# Reading an antibody interface with Q0ATU2, side chain by side chain

The target was the protein with UniProt accession Q0ATU2: MLDKKARIRTSREYRNVFEKGKRLSGRFLIIYYVENALDNNRFGFITNKKIGMAVIRNRIKRQLRAIVREYQGQVKNKHDIVLVARAGIGKSSFEGMEKDYIAIMKKAGLFARNANKID

The starting binder was an antibody Fv: VH: EVQLVESGGGLVQPGGSLRLSCAASGFTVSDNYMNWVRQAPGKGLEWVSIIYKRGSTEYADWAKGRFTISRDNSKNTLYLQMNSLRAEDTAVYYCAREEWEYYFDYWGQGTLVTVSS VL: AYDMTQSPSTLSASVGDRVTITCQASQSILGWLAWYQQKPGKAPKLLIHMASSLESGVPSRFKGSGSGTEFTLTISSLQPDDFATYYCQQWDLYSGEAFTFGGGTKVEIK

Predicted complex (target, then binder):
């Protein structure tokens, strides 16, 4: 589980990321990201009803949170980052989602130098 | 220096089985996304299967149930077990290392599988 | 299903010519596209990834461009070593395959 301080919590916080942030799409995920004024990162997760039934959407959110937690120490600080699940993500394995997260985070330049774990 | 060397190809009858090997050097197989890609004679490239770093696997729909990708980390070797072979499986089979950004940076030389009566 | 349409299928050219090969995706792939060169009896060799990122050791006469659904590989001045078959490649979400390759473009001596 991500720490409470590392979560985007309010509609205003989400809107700020969508309106002011950069957008980048991968195979299974879209990220929106923007610098924040904090000392830490915050993460948000969106799955809509087109992804599937609630049990499927909850599984995907849990898997994405686990992926973000695994790599959070390698993410450059001071960013609000929203992960949006694309249609078709339900066909992916956990490792397929993990690979896609790594790919889009590298392309966005959001991993710090010395991020050996993603090598 | 990164190298991938396939072996185990040959002539096999329809319905037969064959196991391909891909010996890797210069990197660790389990630290990478490893793939099989095939090419029928005179034809284009066709993806077959992937094994992820943690051991999860995916297959082309036509390969599911007949082909199994695996690895032996102690030998730094990738495998493709092919069962119930058909004439249309005749191809050169390549192993390839996949980068984070969905492309294949290193390929082996390939091994030819011929499925014929 | 993500189909890749690569054109032309065969191209005749002379040394020094400017050559352009096109790869068209049925749906937007947002620049996650690679180009490979393959000579007879050899494995494919990576030239370009991410539509326009040139691999180390690949001559600068090779240039990739494009976005969305249309991508091009251009050889600004064809050399004898460049007569080969070229393939584009992308990830695929819907076809039951993780990756899709274009049908290939054979560049031949005129």
């Amino acid at each position: 589980m991500l720490d409470k301080k590392a979560r985007i919590r309010t509609s205003r916080e989400y809107r700020n990321v969508f309106e002011k942030g950069k957008r980048l799409s991968g195979r299974f995920l879209i990220i929106y990201y923007v610098e924040n004024a904090l000392d830490n990162n915050r993460f948000g997760f969106i799955t809509n009803k087109k992804i599937g039934m609630a049990v499927i959407r909850n599984r995907i959110k849990r898997q994405l949170r686990a992926i973000v937690r695994e790599y959070q120490g390698q993410v450059k600080n001071k960013h609000d980052i929203v992960l949006v699940a694309r249609a078709g993500i339900g066909k992916s394995s956990f490792e397929g989602m993990e690979k896609d997260y790594i790919a889009i985070m590298k392309k966005a330049g959001l991993f710090a130098r010395n991020a050996n774990k993603i090598d | 220096e990164v190298q991938l060397v396939e072996s185990g190809g040959g002539l096999v009858q329809p319905g037969g089985s064959l196991r391909l090997s891909c010996a890797a050097s210069g990197f660790t197989v389990s630290d990478n996304y490893m793939n099989w890609v095939r090419q029928a004679p005179g034809k284009g490239l066709e993806w077959v299967s992937i094994i992820y770093k943690r051991g999860s696997t995916e297959y082309a729909d036509w390969a599911k149930g007949r082909f199994t990708i695996s690895r032996d980390n102690s030998k730094n070797t990738l495998y493709l077990q092919m069962n119930s072979l058909r004439a249309e499986d005749t191809a050169v089979y390549y192993c390839a290392r996949e980068e984070w950004e969905y492309y294949f940076d290193y390929w082996g030389q390939g091994t030819l599988v011929t499925v014929s009566s | 299903a993500y189909d890749m349409t690569q054109s032309p299928s065969t191209l005749s050219a002379s040394v020094g010519d400017r050559v352009t090969i096109t790869c068209q995706a049925s749906q937007s792939i947002l620049g996650w596209l690679a180009w490979y060169q393959q000579k007879p009896g050899k494995a494919p060799k990576l030239l370009i990834h991410m539509a326009s990122s040139l691999e180390s050791g690949v001559p600068s006469r090779f240039k990739g461009s494009g976005s969305g659904t249309e991508f091009t590989l251009t050889i600004s001045s064809l050399q004898p070593d460049d007569f080969a078959t070229y393939y584009c490649q992308q990830w695929d979400l819907y076809s039951g395959e993780a990756f899709t390759f274009g049908g290939g473009t054979k560049v031949e001596i005129k």

The site spanned a helical stretch from Glu95 to Lys107 and a neighbouring strand and loop from Leu24 to Phe28. The antibody's heavy chain mainly faced Glu95 and Lys99, and its light chain Ser25, Arg27 and Lys107. Binder residues carry the prefix H: or L:, target residues carry none, and numbering is sequential along each chain. Every structure and binding effect here came from computation, not experiment.

## Around Lys107 and Arg27

Trial 1 changed L:methionine 50 to tryptophan in CDR-L2, and predicted affinity held about level. Both side chains lay against Lys107, so the larger ring apparently added little, even with a new hydrogen bond from the L:Gly31 backbone to that lysine. The starting design remained the current lead.

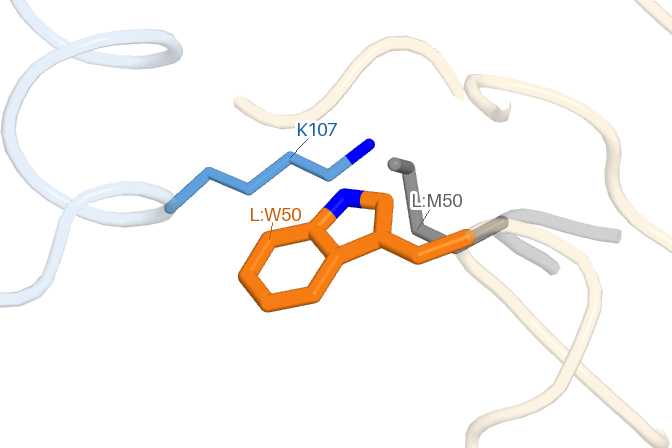
L:methionine 50 to tryptophan beside Lys107, with the old side chain gray, the new one orange and the target blue. These views use one predicted model apiece and draw its polar contacts as dashes; some don't hold up in repeat predictions, and the text doesn't count them.

In trial 2, H:tyrosine 102 to valine in CDR-H3, predicted affinity fell sharply. The tyrosine had rested against Arg27 and Lys99 and hydrogen-bonded to Asp100. The variant could not be placed reliably, probably because valine has neither the ring's reach nor its hydroxyl.

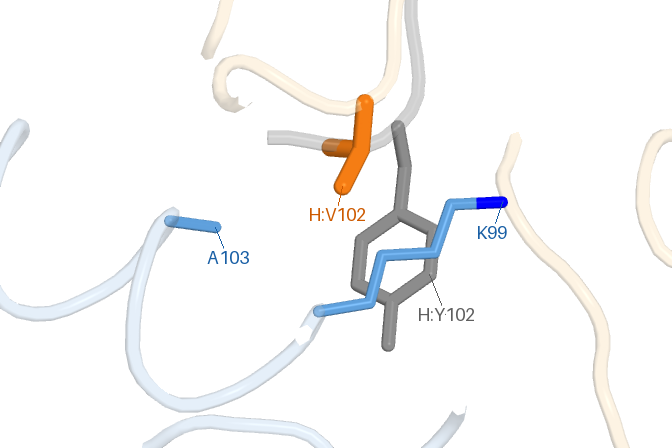
H:tyrosine 102 to valine near Lys99 and Ala103, with the old binder laid onto the new pose.

Trial 3 changed H:glutamate 58 to threonine in CDR-H2, and predicted affinity fell steeply. The glutamate had only grazed Arg27 and Ser93, yet the variant had no dependable binding mode. Those faint contacts did not explain the loss, although longer-range attraction to Arg27 may have mattered.

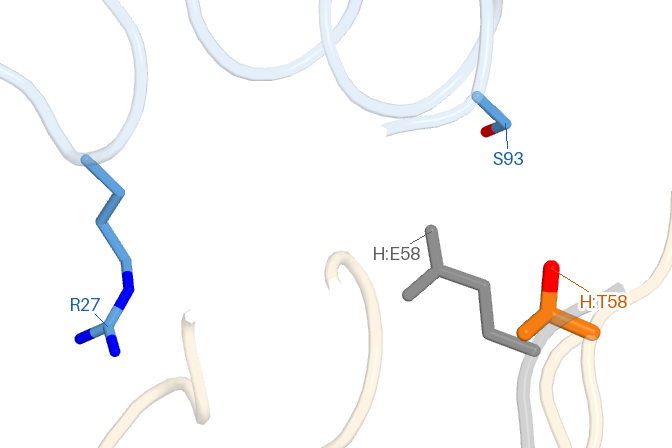
H:glutamate 58 to threonine near Arg27 and Ser93.

With L:methionine 50 to aspartate in trial 4, predicted affinity rose. Simple packing against Lys107 gave way to a salt bridge. Elsewhere, H:Glu101 gained contact with Lys99 and Ala103 and paired with Lys106, while H:Glu98 lost its packing against Lys99. Set beside the tryptophan result, this suggested that complementary charge mattered more here than bulk. The variant became the current lead.

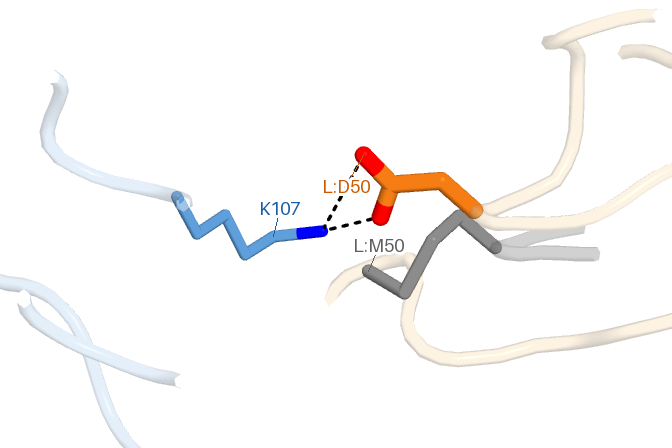
L:methionine 50 to aspartate beside Lys107.

Trial 5 took L:alanine 98 to tyrosine in CDR-L3, and predicted affinity fell. Alanine had hardly reached Arg27, whereas tyrosine pressed against it and hydrogen-bonded to Lys99. CDR-H3 gained contacts with the target's C-terminal tail, but H:Tyr102 lost Arg27 and L:Leu93 lost Arg86. The added ring may have displaced packing more useful than its own.

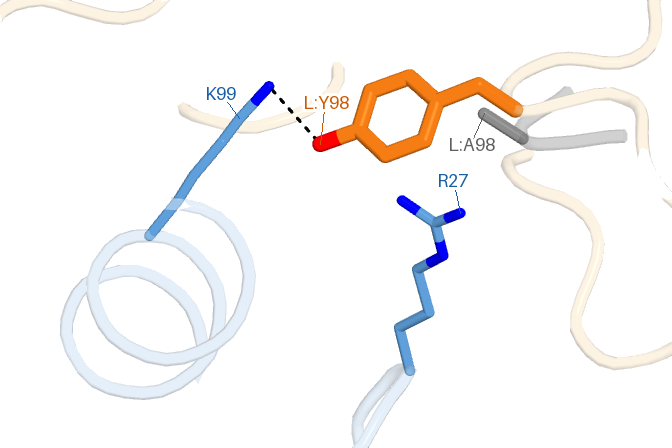
L:alanine 98 to tyrosine near Arg27 and Lys99.

## The heavy chain at Glu95 and Lys99

Trial 6 combined H:lysine 53 to isoleucine with H:serine 56 to lysine in CDR-H2, and predicted affinity fell a long way. Both original residues had hydrogen-bonded to Glu95 through their backbones, and the serine had also used its hydroxyl. No convincing complex emerged. The pair may have distorted the loop cradling Glu95, but neither edit could be blamed alone.

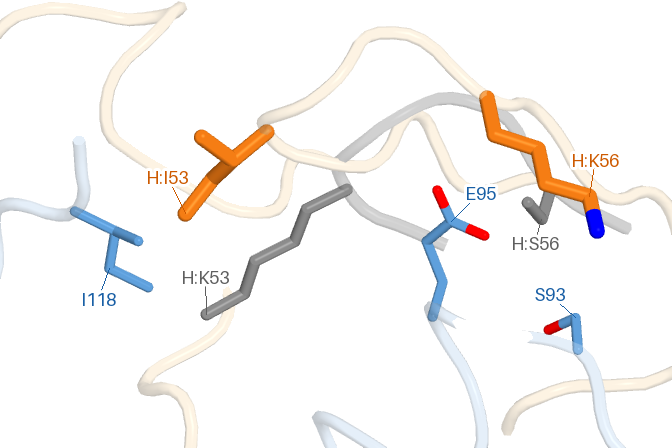
H:lysine 53 to isoleucine and H:serine 56 to lysine near Ser93, Glu95 and Ile118.

Trial 7 paired H:tyrosine 33 to phenylalanine in CDR-H1 with H:lysine 53 to arginine, and predicted affinity rose slightly. Phenylalanine kept the ring contact with Lys99, while arginine only brushed Glu95, without the earlier backbone bond. The backbones of H:Glu99 and H:Trp100 gained hydrogen bonds to Lys99, perhaps outweighing the lost salt bridge between H:Glu101 and Lys106. Both edits entered the current lead, their separate contributions unknown.

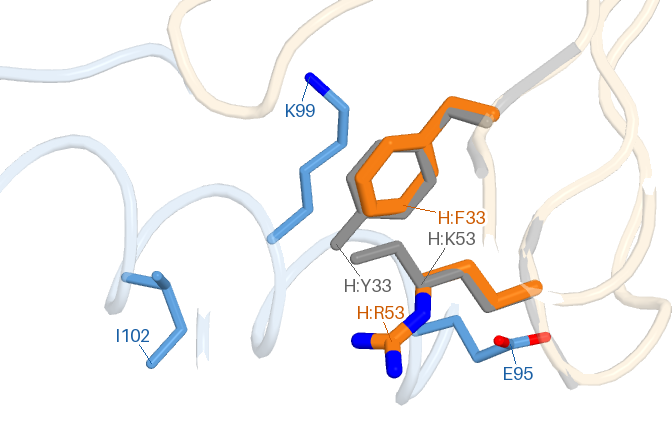
H:tyrosine 33 to phenylalanine and H:lysine 53 to arginine near Glu95, Lys99 and Ile102.

Trial 8 returned H:arginine 53 to lysine and changed H:glutamate 58 to leucine; predicted affinity fell sharply. In the current lead, the arginine had scarcely met Glu95, but the glutamate had formed a salt bridge with Arg27, which leucine cannot make. The variant's placement was uncertain. This echoed trial 3, although the paired edits prevented a firm attribution.

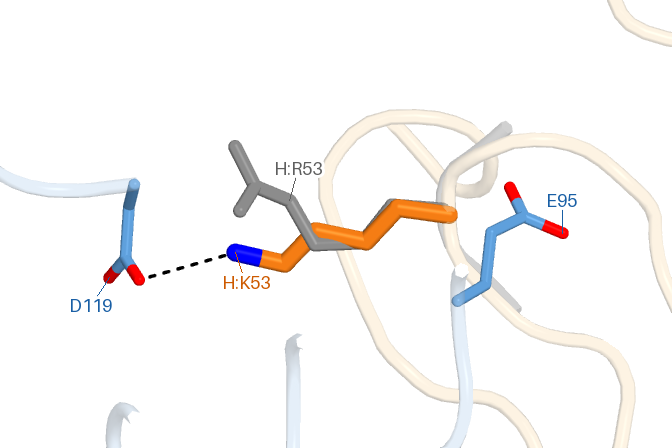
H:arginine 53 to lysine near Glu95 and Asp119.

## The light chain along Leu24 to Arg27

In trial 9, L:leucine 30 to asparagine in CDR-L1 left predicted affinity essentially unchanged. Leucine had leaned on Ser25; asparagine met Leu24 instead, and its backbone hydrogen-bonded to Lys107. Farther away, H:Arg54 exchanged a salt bridge with Glu70 for one with Glu95. Gains and losses seemed to cancel, and the edit was not kept.

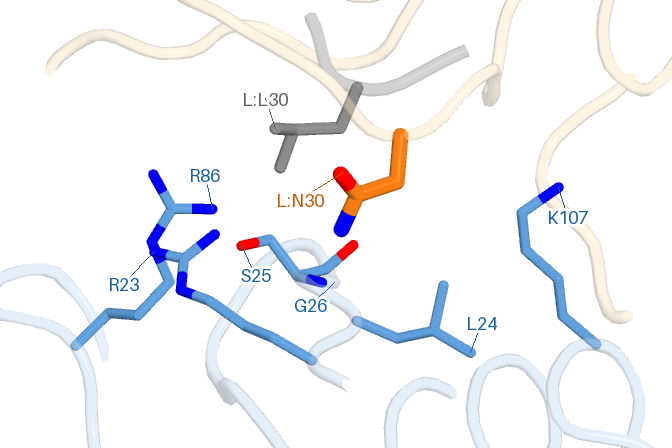
L:leucine 30 to asparagine among target residues including Leu24, Ser25 and Lys107.

Trial 10 changed L:tryptophan 91 to aspartate in CDR-L3, and predicted affinity fell heavily. Tryptophan had covered Gly26 and Arg27. Aspartate still touched Arg27 and made a salt bridge with it, but left Gly26, and heavy-chain contacts with Glu70, Ala103 and Ile118 were lost. A charge pair evidently could not replace a broad ring against this loop.

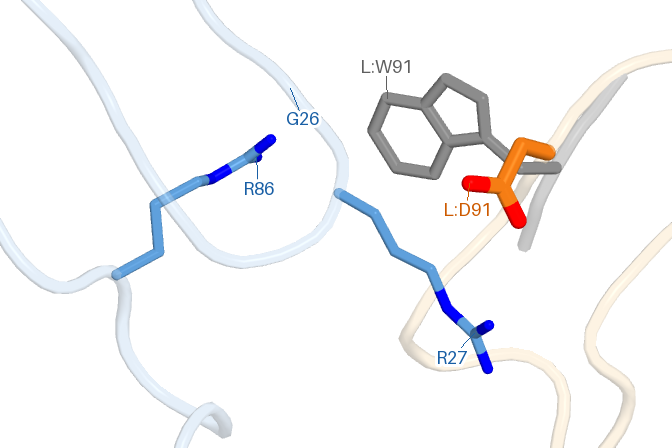
L:tryptophan 91 to aspartate near Gly26, Arg27 and Arg86.

When trial 11 changed L:leucine 30 to aspartate, predicted affinity rose a little. Packing against Ser25 was replaced by contact with Leu24 and a hydrogen bond to the Ser25 backbone, though H:Glu101 lost Ala103. Since the similarly sized asparagine had made no difference, that bond or the negative charge near a basic surface may have helped. The edit joined the current lead.

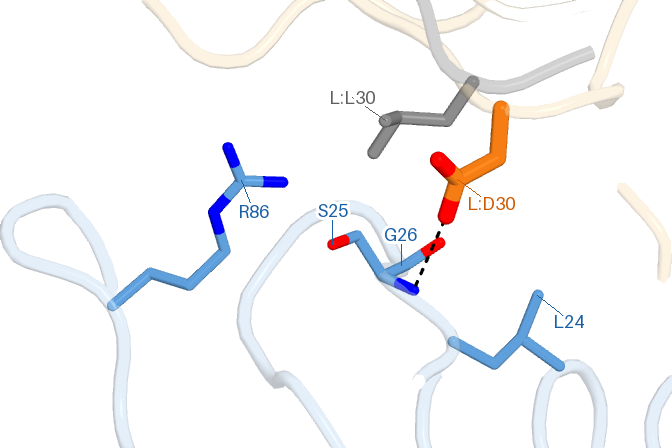
L:leucine 30 to aspartate near Leu24, Ser25, Gly26 and Arg86.

## The helix face from Lys99 to Lys107

Trial 12 took H:phenylalanine 33 to asparagine, and predicted affinity fell steeply. Phenylalanine, like tyrosine before it, had lain against Lys99; with asparagine, no trustworthy pose was found. An aromatic face probably suited the lysine's long hydrocarbon stem better than a short, polar amide did.

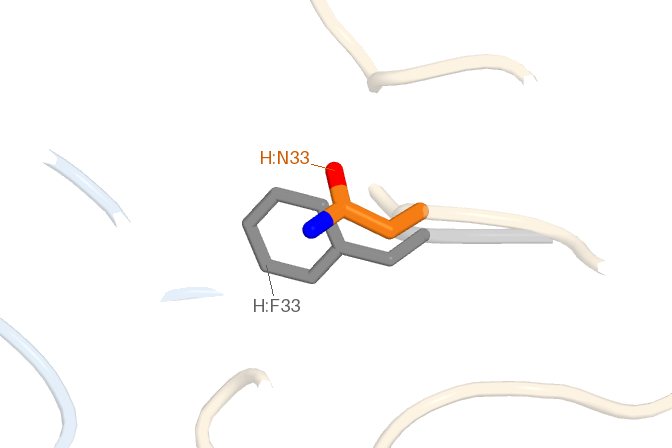
H:phenylalanine 33 to asparagine, with the old binder laid onto the new pose and no target residue close enough to draw.

Trial 13 joined H:glutamate 101 to proline in CDR-H3 with L:aspartate 92 to arginine in CDR-L3, and predicted affinity fell. Proline touched Lys99, Ile102 and Ala103 in place of Lys106, while L:Arg92 preserved the backbone bond to Arg27. Although H:Arg53 gained bonds to Tyr71 and Glu98, H:Glu99 and H:Trp100 lost their backbone bonds to Lys99. A reshaped loop, added positive charge or both could have been responsible.

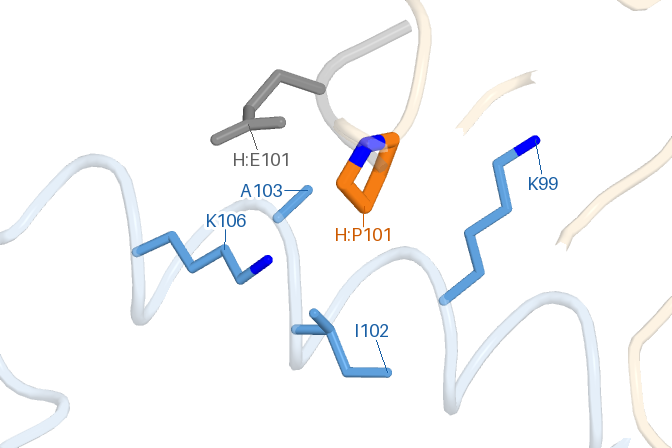
H:glutamate 101 to proline near Lys99, Ile102, Ala103 and Lys106.

In trial 14, L:glycine 31 to tyrosine came with L:tryptophan 32 to tyrosine in CDR-L1, and predicted affinity fell. The tryptophan had linked strand and helix, hydrogen-bonding to the Ser25 backbone while resting on Ala103, Ile104 and Lys107. Its replacement only bonded to the Ala103 backbone. L:Tyr31 settled against Lys107, which glycine had just skimmed, but L:Asp50 lost its salt bridge there. Either edit might have caused the decline.

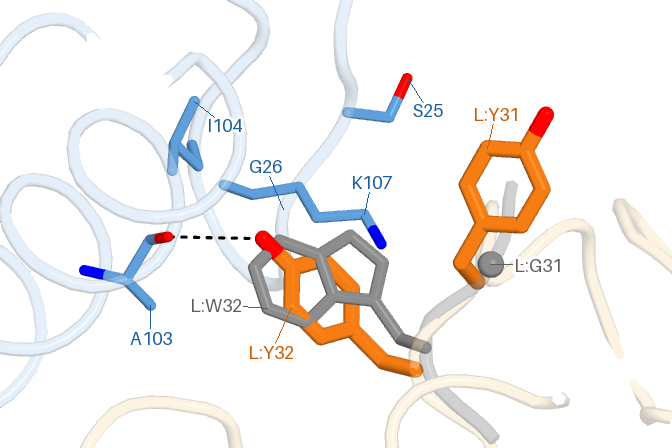
L:glycine 31 to tyrosine and L:tryptophan 32 to tyrosine near Ser25, Gly26, Ala103, Ile104 and Lys107.

Trial 15 combined L:glycine 31 to serine with L:phenylalanine 99 to tyrosine in CDR-L3, and predicted affinity rose slightly. Serine turned a marginal contact with Lys107 into a hydrogen bond. Tyrosine just reached Lys99, where phenylalanine had made no lasting contact. H:Glu101 regained Ala103, and L:Asp30 lost Leu24. The new bond was a plausible contributor, but the edits were not separated, and both passed into the current lead.

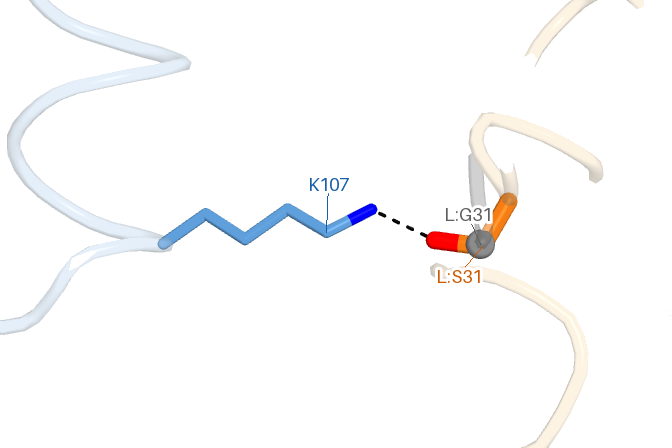
L:glycine 31 to serine beside Lys107.

After L:tryptophan 32 to glutamate in trial 16, predicted affinity stayed about the same. Glutamate gave up the Ser25 bond and the packing against Gly26, Ala103 and Ile104, but stayed against Lys107 and formed a salt bridge with it. L:Asp30 also paired with Arg23. These charge pairs may have offset the lost surface, and the current lead kept its tryptophan.

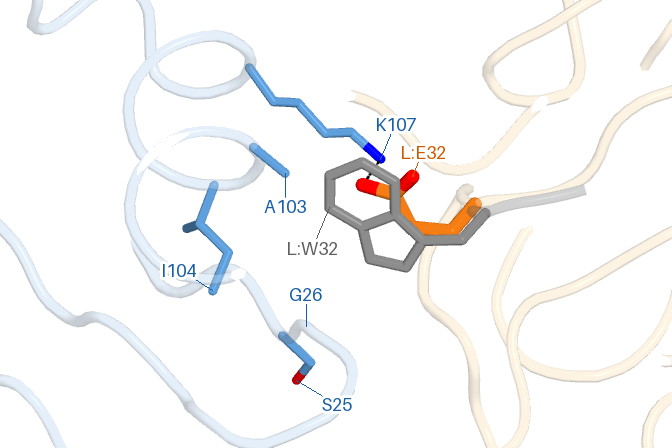
L:tryptophan 32 to glutamate near Ser25, Gly26, Ala103, Ile104 and Lys107.

Trial 17 paired H:glutamate 98 to tyrosine in CDR-H3 with L:aspartate 50 to threonine, and predicted affinity fell sharply. The glutamate had formed a salt bridge with Lys99, and the aspartate with Lys107. The variant had no well-defined pose, possibly because neither neutral replacement could pair with a lysine's charge. Each edit's share remained unknown.

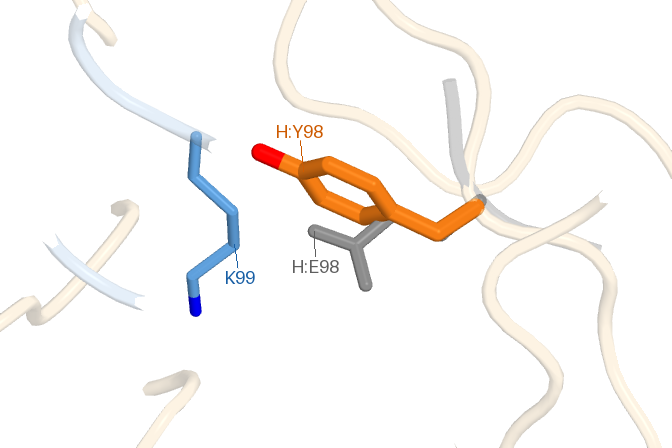
H:glutamate 98 to tyrosine near Lys99, with the old binder laid onto the new pose.

## The whole interface

The best design overall came from trial 15: VH: EVQLVESGGGLVQPGGSLRLSCAASGFTVSDNFMNWVRQAPGKGLEWVSIIYRRGSTEYADWAKGRFTISRDNSKNTLYLQMNSLRAEDTAVYYCAREEWEYYFDYWGQGTLVTVSS VL: AYDMTQSPSTLSASVGDRVTITCQASQSIDSWLAWYQQKPGKAPKLLIHDASSLESGVPSRFKGSGSGTEFTLTISSLQPDDFATYYCQQWDLYSGEAYTFGGGTKVEIK

It differed from the start by H:Phe33, H:Arg53, L:Asp30, L:Ser31, L:Asp50 and L:Tyr99. Across these mostly small steps, predicted affinity rose far above that of the starting design, and the interface was modelled with confidence.

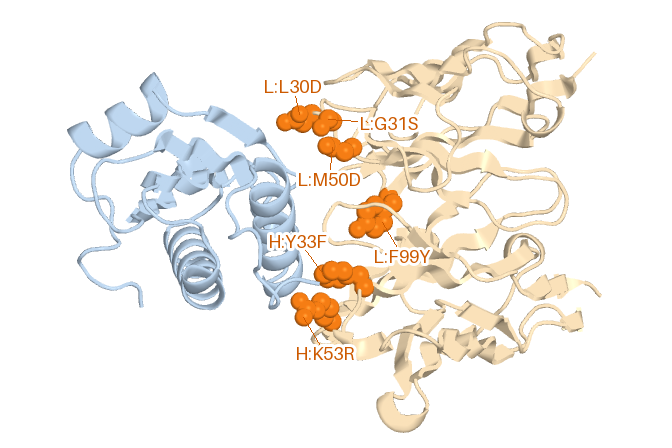
The final complex, with the target pale blue, the binder pale orange and side chains that differ from the start as orange spheres.

The predictions favored aromatic rings against the target's long basic side chains: H:Phe33 or tyrosine at Lys99, H:Tyr102 at Arg27, Lys99 and Asp100, and L:Trp91 over Gly26 and Arg27. Around these they favored acids, most clearly L:Asp50 at Lys107 and H:Glu58 at Arg27, with a smaller benefit from L:Asp30. Support for acidic H:Glu98 and H:Glu101, and for a small polar L:Ser31, came only from paired edits. At the target's acidic patch, the best model wrapped the CDR-H2 backbone and H:Ser56 around Glu95, with H:Arg54 reaching Glu70 and Glu98.

Replacing a ring with an acid was tolerated at L:Trp32 but very costly at L:Trp91, so an added salt bridge did not guarantee higher predicted affinity. The predictions argued against shrinking the rings at H:Phe33, H:Tyr102 and L:Trp91, crowding the space at L:Ala98, disturbing the loop around Glu95, or removing the acids that faced the target's positive charges.